The target is a minor tail protein, or possibly one domain of it.

Target sequence: MENTEETLFLVGDEVEVVWSDSMRIEWIGFRATVMPWPEGEEQYEDGLLQNWLKPAYNRPDGFGMSEFMWPTKNLIKVG

Starting antibody Fv, numbered sequentially along each chain: VH: QVQLLESGAVLARPGTSVKISCKASGFRIFFYPVHWVKQRPGQGLEWIGGNDASDGKTMYDPKFQGRVTITADTSTSTVFMELSSLRSEDTAVYYCARQDGSAFDYWGQGTLVTVSS VL: DIQMTQSPSSLSASVGDRVTITCKASQDISNTLSWYQQKPEKAPKSLIYYANHLADGVPSRFSGSGSGTDYTLTISSLQPEDFATYYCLQLYSSPFTFGGGTKVEIK

Predicted structure:
């Protein structure tokens, strides 16, 4: 049985962070573009389907334009 | 459970190099930056640098730039710090720590490096 | 570089006292500040993140406040297990910097 959660966002979709389950609360409102999931990595973390994201602007944690992970349930599609 | 387990204590001579490790379990270092923090005996905490294993991006405090190298091996879930040209003021405990947002939420137990003349 | 000035450097207090520790940043760090407790011979433990959010498992007597350049850690009723050194950390701009620490001794 395939999980259909990963079809909620398509590669190239513009998304916004709307919630953080962790200490990354300063990321709420952050804008990003959905990227292909990294090869060889499980797409689930703590039972939550994750997305791989390219920042629209510099990250709030000092790692610039490096791509990052965020759960599907805490993102919305924008535009 | 998130854990960071550091390598054992090191006794080193001045002018040599040391490479210490930080093995992560309960999370994937590909997705969380890991940092190194120095503490001399009886002194405060000092940030050395950090690494994003997904792309190899590394940041260093300029005070350590040129003597420190932070690397990661995602296949073994391990982050390394190599410090070269050791001197007496490098005697310290070295912690690794996972970054989550505005904080280091999990820390290793510390690795004592002793530089004896 | 952002300088973090932490005060006092040490204090003595009785069990039950309200304890206040401050960190002043040399520039606005937009609440990107965390507080840590370190007991002798132990790794630091996260207490507060994003200036005023309590980390999981931390007793409610700990709280954080402040904004901009001025931040405060408060222990509302000091307990014997709170004997430790406390540090603030800014993760706003590299190089990331800790405050100088505050040693809390229980009298």
């Amino acid at each position: 049985m395939e999980n259909t959660e990963e079809t909620l966002f398509l590669v190239g979709d513009e998304v916004e962070v709307v919630w953080s389950d962790s200490m990354r609360i300063e990321w709420i409102g952050f804008r990003a573009t959905v990227m292909p999931w990294p090869e060889g990595e499980e797409q689930y973390e703590d039972g939550l389907l994750q997305n791989w994201l390219k920042p629209a602007y510099n990250r709030p944690d000092g790692f610039g334009m490096s791509e990052f992970m965020w759960p599907t349930k805490n993102l919305i599609k924008v535009g | 459970q998130v854990q960071l387990l550091e390598s054992g204590a090191v006794l080193a001579r001045p002018g040599t190099s040391v490479k210490i490790s930080c093995k992560a379990s309960g999370f994937r270092i590909f997705f969380y930056p890991v940092h190194w923090v120095k503490q001399r005996p009886g002194q405060g905490l000092e940030w050395i640098g950090g690494n994003d294993a997904s792309d190899g991006k590394t940041m260093y405090d300029p005070k350590f730039q040129g003597r420190v190298t932070i690397t990661a091996d995602t296949s073994t879930s391990t982050v390394f710090m190599e410090l070269s040209s050791l001197r007496s003021e490098d005697t310290a405990v070295y912690y690794c720590a996972r970054q989550d947002g505005s904080a280091f939420d999990y820390w290793g137990q510390g690795t004592l490096v002793t530089v004896s003349s | 570089d952002i300088q973090m000035t932490q005060s006092p450097s040490s204090l003595s207090a009785s069990v039950g006292d309200r304890v206040t520790i401050t960190c002043k940043a040399s520039q606005d760090i937009s609440n990107t500040l965390s507080w840590y407790q370190q007991k002798p011979e132990k790794a630091p433990k996260s207490l507060i993140y994003y200036a005023n959010h309590l980390a999981d498992g931390v007793p409610s007597r700990f709280s954080g406040s402040g904004s901009g350049t001025d931040y405060t850690l408060t222990i509302s009723s000091l307990q014997p297990e709170d004997f430790a050194t406390y540090y603030c950390l800014q993760l706003y701009s590299s190089p990331f910097t800790f405050g100088g620490g505050t040693k809390v001794e229980i009298k």

All structures and effects on binding described here are computed predictions, and none comes from a laboratory test.

## Mutant 1: heavy Phe31

Assuming the binder acquires the replacement of heavy phenylalanine 31 to tyrosine, the complex is predicted to be far less stable. Heavy Phe31, in CDR-H1, rests against the target's Trp37, Glu41, Trp52 and Met69, whereas the mutant cannot be placed reliably on the target. Tyrosine adds only a hydroxyl, which suggests that this largely hydrophobic site has little room for anything beyond the phenyl ring.

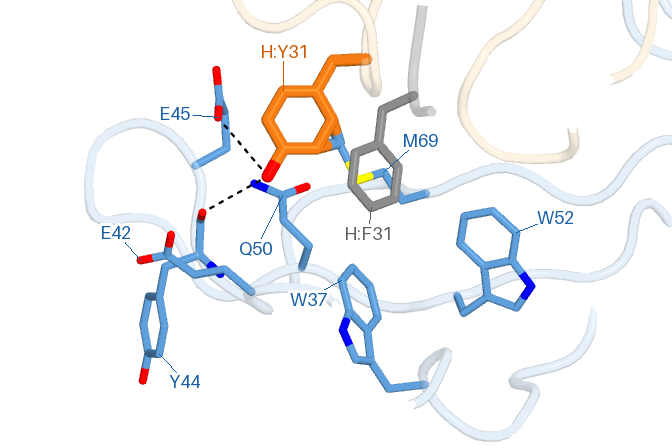
Heavy phenylalanine 31 to tyrosine, with the old side chain in gray, the new in orange, and target residues including Trp37, Trp52 and Met69 in blue. In every panel, a dashed line is a polar contact in that particular model; some don't hold up in repeat predictions, and the text doesn't count them.

## Mutant 2: heavy Pro33

Introducing heavy proline 33 to leucine increases the predicted affinity. Both side chains lie against the target's Phe63, but new contacts appear elsewhere: heavy Tyr32 hydrogen-bonds to target Glu45, and light Phe96 meets target Gly62. The benefit may therefore come from a small adjustment of the surrounding loops. The leucine mutant becomes the best design so far.

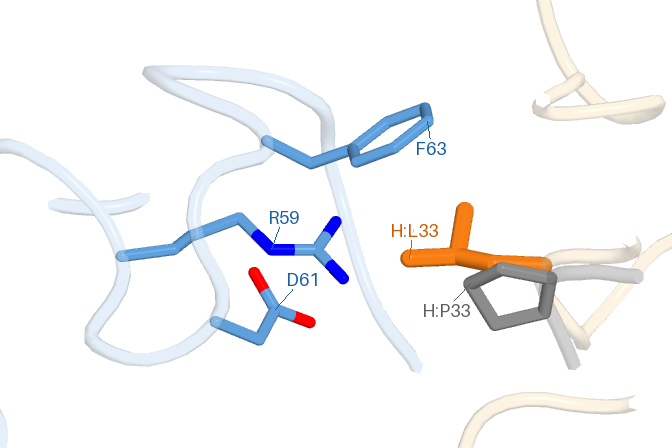
Heavy proline 33 to leucine, with target Arg59, Asp61 and Phe63.

## Mutant 3: heavy His35

The heavy histidine 35 to methionine mutant is predicted to engage the target about as strongly as the best design so far. Methionine takes over the contact with target Phe63, and heavy Phe31 gains one with target Pro38. However, heavy Lys57 and Gln99 lose their hydrogen bonds to the target backbone, and heavy Phe30 leaves target Glu41. These changes may roughly cancel, and the histidine is kept.

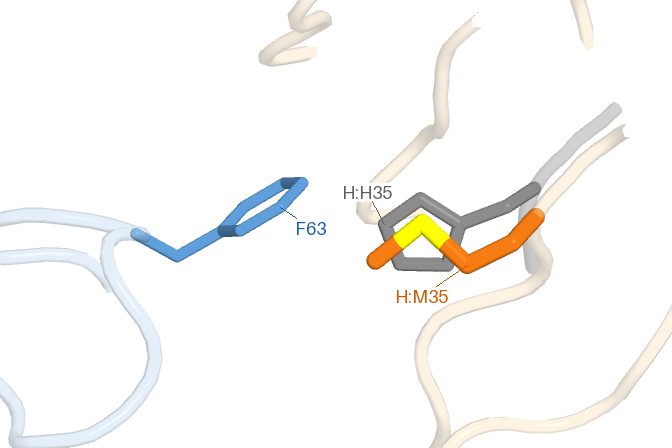
Heavy histidine 35 to methionine, beside target Phe63.

## Mutant 4: heavy Arg28

The predicted effect of heavy arginine 28 to methionine is strongly detrimental. This CDR-H1 arginine forms salt bridges with the target's Glu41 and Glu45 and hydrogen-bonds to the backbone of Glu42 and Tyr44. Methionine is also long and flexible, but it has neither the charge nor the hydrogen-bond donors that suit this acidic loop. No dependable complex emerges, and the arginine stays.

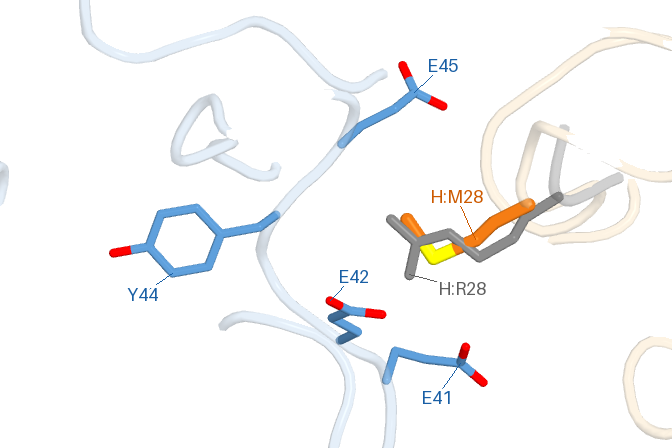
Heavy arginine 28 to methionine, with target Glu41, Glu42, Tyr44 and Glu45.

## Mutant 5: light Leu91

On this prediction, light leucine 91 to alanine would make binding stronger. The leucine, in CDR-L3, only grazes the target's Pro60, Asp61 and Gly62. Alanine remains marginally near the first two, and light Phe96 loses its contact with target Gly62. The contacts do not explain the gain, although a smaller side chain might ease crowding. Light Ala91 joins heavy Leu33 in the best design so far.

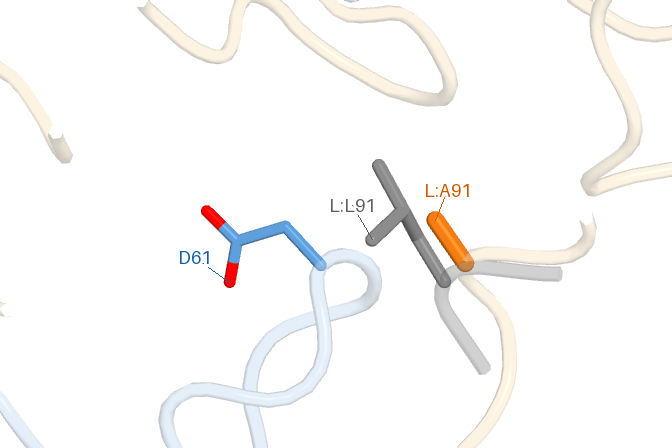
Light leucine 91 to alanine, near target Asp61.

## Mutant 6: heavy Arg28

Assuming the binder acquires heavy arginine 28 to glycine, the complex is expected to be much less stable. Glycine has no side chain to reach the target's loop from Glu41 to Glu45, and the position of the binder becomes uncertain. Since retaining a long side chain with methionine does not help either, the charged guanidinium group is probably what matters.

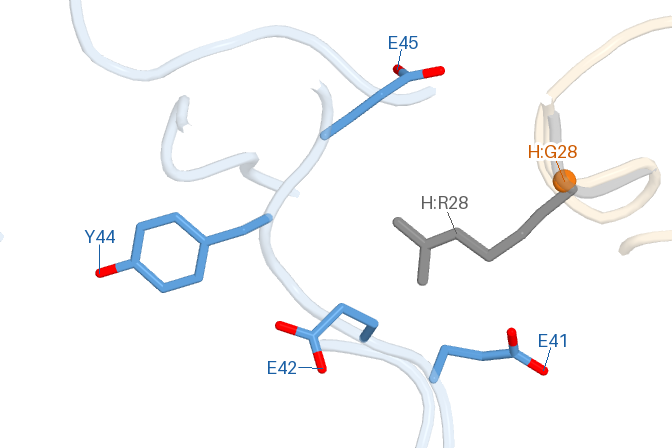
Heavy arginine 28 to glycine, with target Glu41, Glu42, Tyr44 and Glu45.

## Mutant 7: heavy Leu33, light Tyr49 and light Tyr50

Introducing heavy leucine 33 to alanine, light tyrosine 49 to methionine and light tyrosine 50 to phenylalanine together greatly decreases the predicted affinity. The two tyrosines cover the target's Met23, Ile25 and Glu26. Light Met49 merely brushes Met23 and light Phe50 keeps Glu26, so both let go of Ile25. Heavy Ala33 still meets target Phe63.

The binder shifts, and heavy Gln99 and Asp100 gain packing contacts. Heavy Tyr32, Asp52 and Lys57, however, lose their links to target Glu45, Arg59 and Phe63, respectively. The loss cannot be assigned to any one replacement, and none is retained.

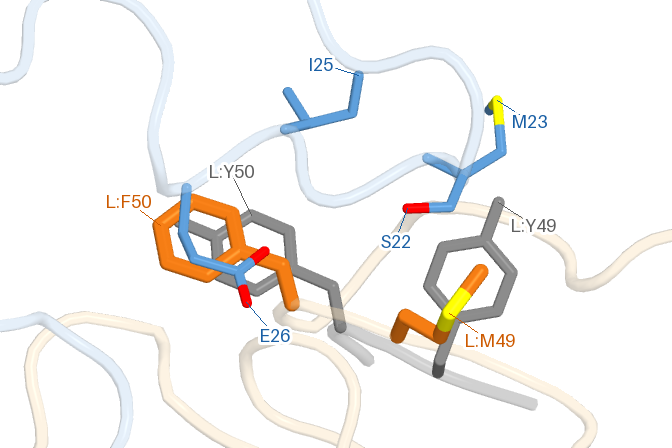
Light tyrosine 49 to methionine and light tyrosine 50 to phenylalanine, with target Ser22, Met23, Ile25 and Glu26.

## Mutant 8: heavy Asp52

The heavy aspartate 52 to leucine mutant is predicted to engage the target less strongly than the best design so far. The CDR-H2 aspartate pairs with the target's Arg59 and lies against Phe63, while leucine gives up both for Met65. Heavy Phe30, Tyr32 and Met59 also lose contacts. With these neighbors, the new hydrophobic contact apparently does not repay the wider disturbance, so the mutant is set aside.

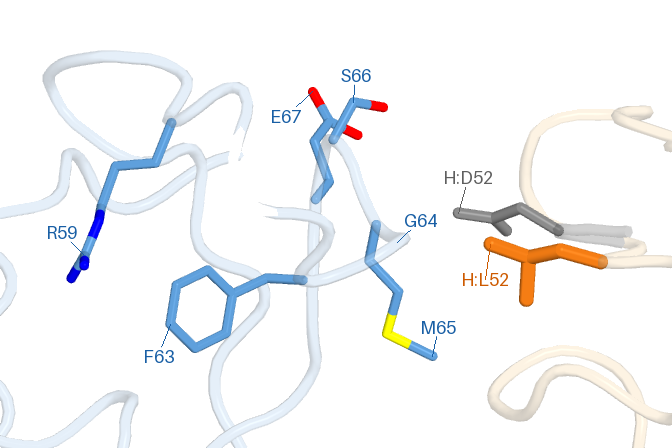
Heavy aspartate 52 to leucine, with target residues including Arg59, Phe63 and Met65.

## Mutant 9: heavy Ser102

The computed effect of heavy serine 102 to aspartate is detrimental. The backbone of this CDR-H3 serine hydrogen-bonds to the target's Glu26, whereas the aspartate makes no lasting contact, plausibly because the two carboxylates repel. CDR-H1 picks up contacts with target Arg24 and Gly64, but heavy Tyr32 loses target Glu45, and heavy Asp52 loses target Arg59 and Phe63. The serine is kept.

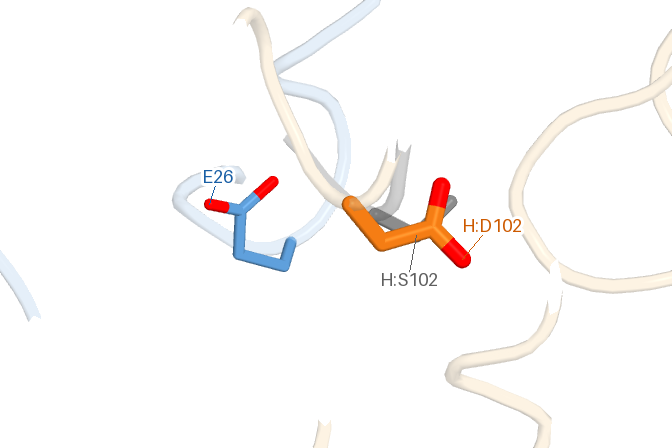
Heavy serine 102 to aspartate, beside target Glu26.

## Mutant 10: light Tyr50

On this prediction, light tyrosine 50 to leucine would make binding far weaker. Both side chains sit against the target's helical residues Ile25 and Glu26, so the contacts alone do not account for the result. A broad ring with a polar tip may suit this partly greasy, partly charged surface better than a branched aliphatic group does. The tyrosine stays.

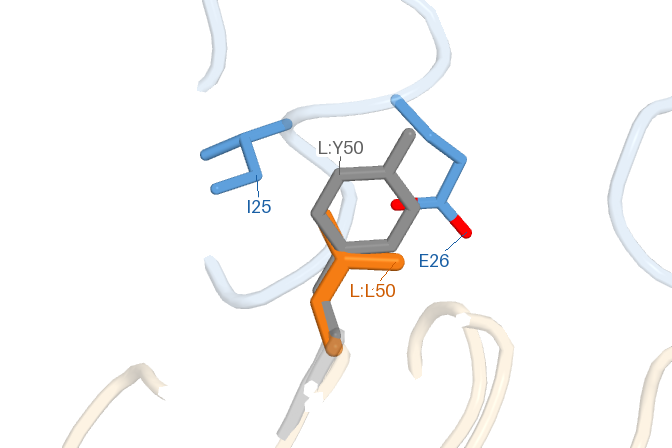
Light tyrosine 50 to leucine, with target Ile25 and Glu26.

## Mutant 11: heavy Leu33, Gln99 and Gly101

Assuming the heavy chain acquires leucine 33 to proline, glutamine 99 to arginine and glycine 101 to leucine, the modelled complex will be far less stable. Heavy Gln99 and Gly101 lie only at the fringe of the target, while their larger successors press against its Asp61 and Trp27, respectively. Heavy Pro33 is off target Phe63 and only skims Met65.

The binder moves, separating heavy Phe30 from target Trp52, heavy Asp52 from target Arg59, and heavy Asp100 from target Ser22. Added bulk in CDR-H3 could be responsible, but the replacements are not tested separately here. All three are discarded.

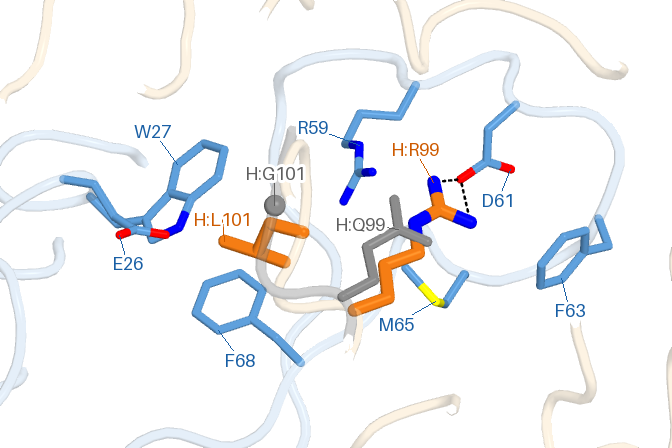
Heavy glutamine 99 to arginine and glycine 101 to leucine, with the old binder laid onto the new pose and target residues including Trp27, Asp61 and Phe63.

## Mutant 12: heavy Arg28

Introducing heavy arginine 28 to glutamate sharply decreases the predicted affinity. A negative charge now replaces the positive one that paired with the target's Glu41 and Glu45, and no trustworthy binding arrangement is found. Repulsion may contribute, but the results with methionine and glycine suggest that losing the arginine's interactions is enough.

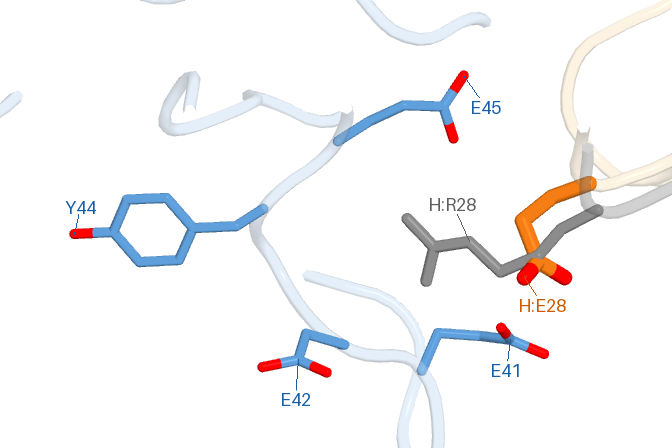
Heavy arginine 28 to glutamate, with the mutant laid onto the earlier design's pose beside target Glu41, Glu42, Tyr44 and Glu45.

## Mutant 13: heavy Phe31

The heavy phenylalanine 31 to tryptophan mutant is predicted to engage the target much less strongly than the best design so far. The indole keeps the target's Trp37, Trp52 and Met69 but exchanges Glu41 for Glu45, to which it donates a hydrogen bond. Heavy Tyr32 loses its own bond to that glutamate. Together with the tyrosine mutant, this suggests a site that fits phenylalanine and resists larger, more polar rings.

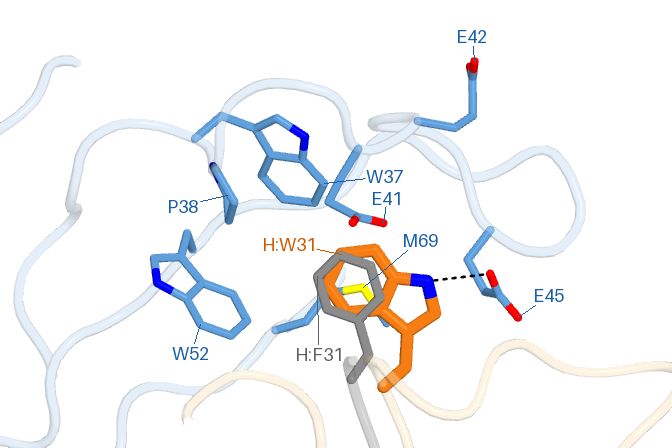
Heavy phenylalanine 31 to tryptophan, with target residues including Trp37, Glu41, Glu45, Trp52 and Met69.

## Mutant 14: heavy Ser54

The expected effect of heavy serine 54 to aspartate is severely detrimental. Either side chain rests on the target's Trp52, but aspartate also brings a negative charge close to the target's Glu67. Repulsion, along with the cost of shielding a carboxylate from water, is a likely cause. The serine remains.

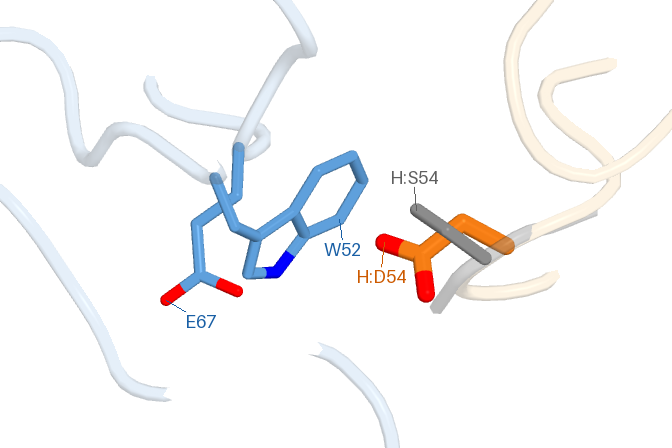
Heavy serine 54 to aspartate, with target Trp52 and Glu67.

## Mutant 15: light Tyr49

On this prediction, light tyrosine 49 to threonine would make binding much weaker. Although it belongs to the framework, this tyrosine lies across the target's Met23 and Ile25, and without it the binder cannot be positioned with confidence. Threonine is presumably too short to cover this hydrophobic pair, which methionine also left largely uncovered in mutant 7. The replacement is dropped.

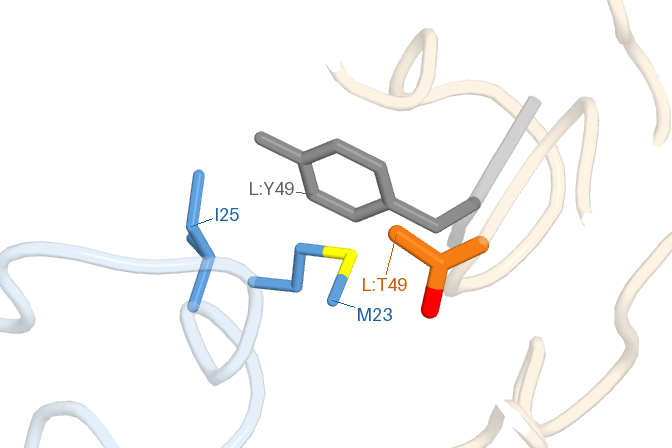
Light tyrosine 49 to threonine, with target Met23 and Ile25.

## Mutant 16: heavy Tyr32, Leu33 and Asp52

Assuming the heavy chain acquires tyrosine 32 to glutamine, leucine 33 to proline and aspartate 52 to leucine, the complex is predicted to be more stable. The hydrogen bond from heavy position 32 to target Glu45 disappears, as does the salt bridge from heavy position 52 to target Arg59. Heavy Pro33 and Leu52 both lie against target Phe63. Heavy Phe31 gains target Pro38, although heavy Asp55 comes near the like charge of target Glu67.

On its own, heavy Leu52 met target Met65 and lowered the predicted affinity, and heavy Pro33 earlier ranked below leucine. The gain thus seems to depend on the combination, perhaps through better enclosure of target Phe63. All three replacements enter the best design so far.

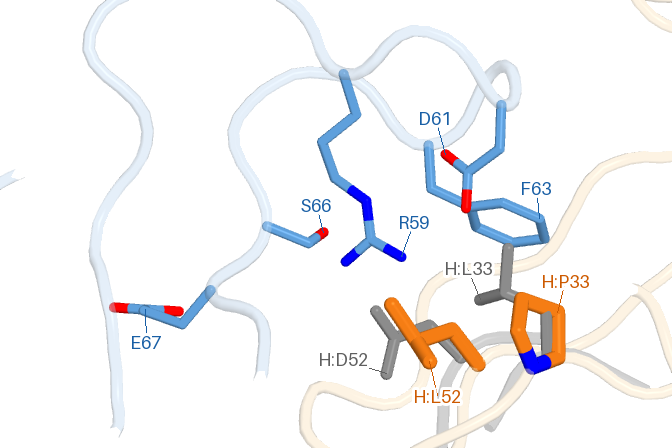
Heavy aspartate 52 to leucine and leucine 33 to proline, with target residues including Arg59, Phe63 and Glu67.

## Mutant 17: heavy Met59

Introducing heavy methionine 59 to asparagine leaves the predicted affinity essentially unchanged. Methionine lies over the target's Gly62 and Phe63, whereas asparagine hydrogen-bonds to the Gly62 backbone. Heavy Phe31 also loses target Pro38. The polar bond seems roughly to offset the lost packing, and methionine is retained.

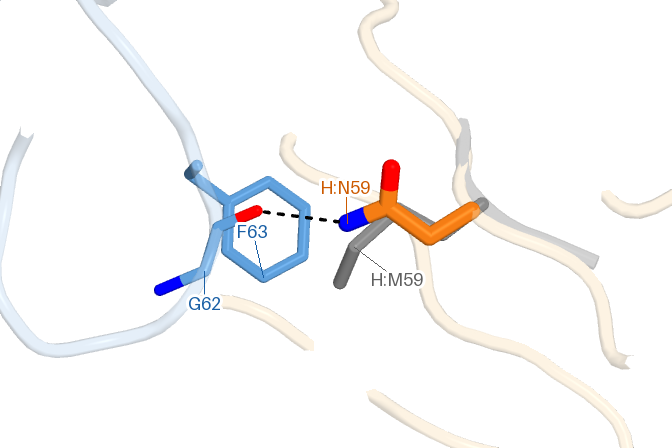
Heavy methionine 59 to asparagine, with target Gly62 and Phe63.

## The resulting design and what the target favors

Mutant 16 is the best design overall, with a confidently modelled interface and far stronger predicted binding than the start. It carries heavy Gln32, heavy Leu52 and light Ala91, while heavy position 33 has returned to proline.

Final design: VH: QVQLLESGAVLARPGTSVKISCKASGFRIFFQPVHWVKQRPGQGLEWIGGNLASDGKTMYDPKFQGRVTITADTSTSTVFMELSSLRSEDTAVYYCARQDGSAFDYWGQGTLVTVSS VL: DIQMTQSPSSLSASVGDRVTITCKASQDISNTLSWYQQKPEKAPKSLIYYANHLADGVPSRFSGSGSGTDYTLTISSLQPEDFATYYCLQAYSSPFTFGGGTKVEIK

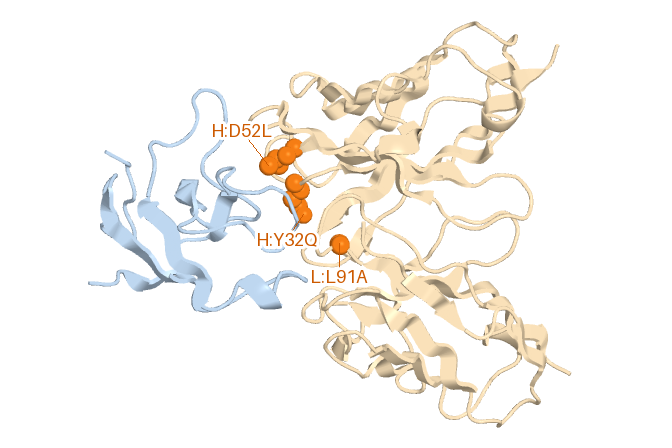
The final complex, with the target in pale blue, the binder in pale orange, and side chains that differ from the start as orange spheres.

The predictions favor arginine at heavy 28 against the target's acidic Glu41 and Glu45, and phenylalanine at heavy 31 among its Trp37, Trp52 and Met69. They also favor tyrosines at light 49 and 50 over the target's Met23, Ile25 and Glu26, and alanine over leucine at light 91. Heavy Phe30 and Asp100 contact the target as well, but their importance is untested.

The surroundings of target Phe63 are more adaptable. Heavy 35 tolerates methionine and heavy 59 asparagine, while leucine at heavy 52 is favored only in the company of heavy Gln32 and Pro33. The predictions argue against a larger ring at heavy 31, the loss of either light-chain ring, and probably added bulk in CDR-H3. Above all, they disfavor new negative charge facing the target's glutamates, whether in place of heavy Arg28 or of the small, neutral serines at heavy 54 and 102.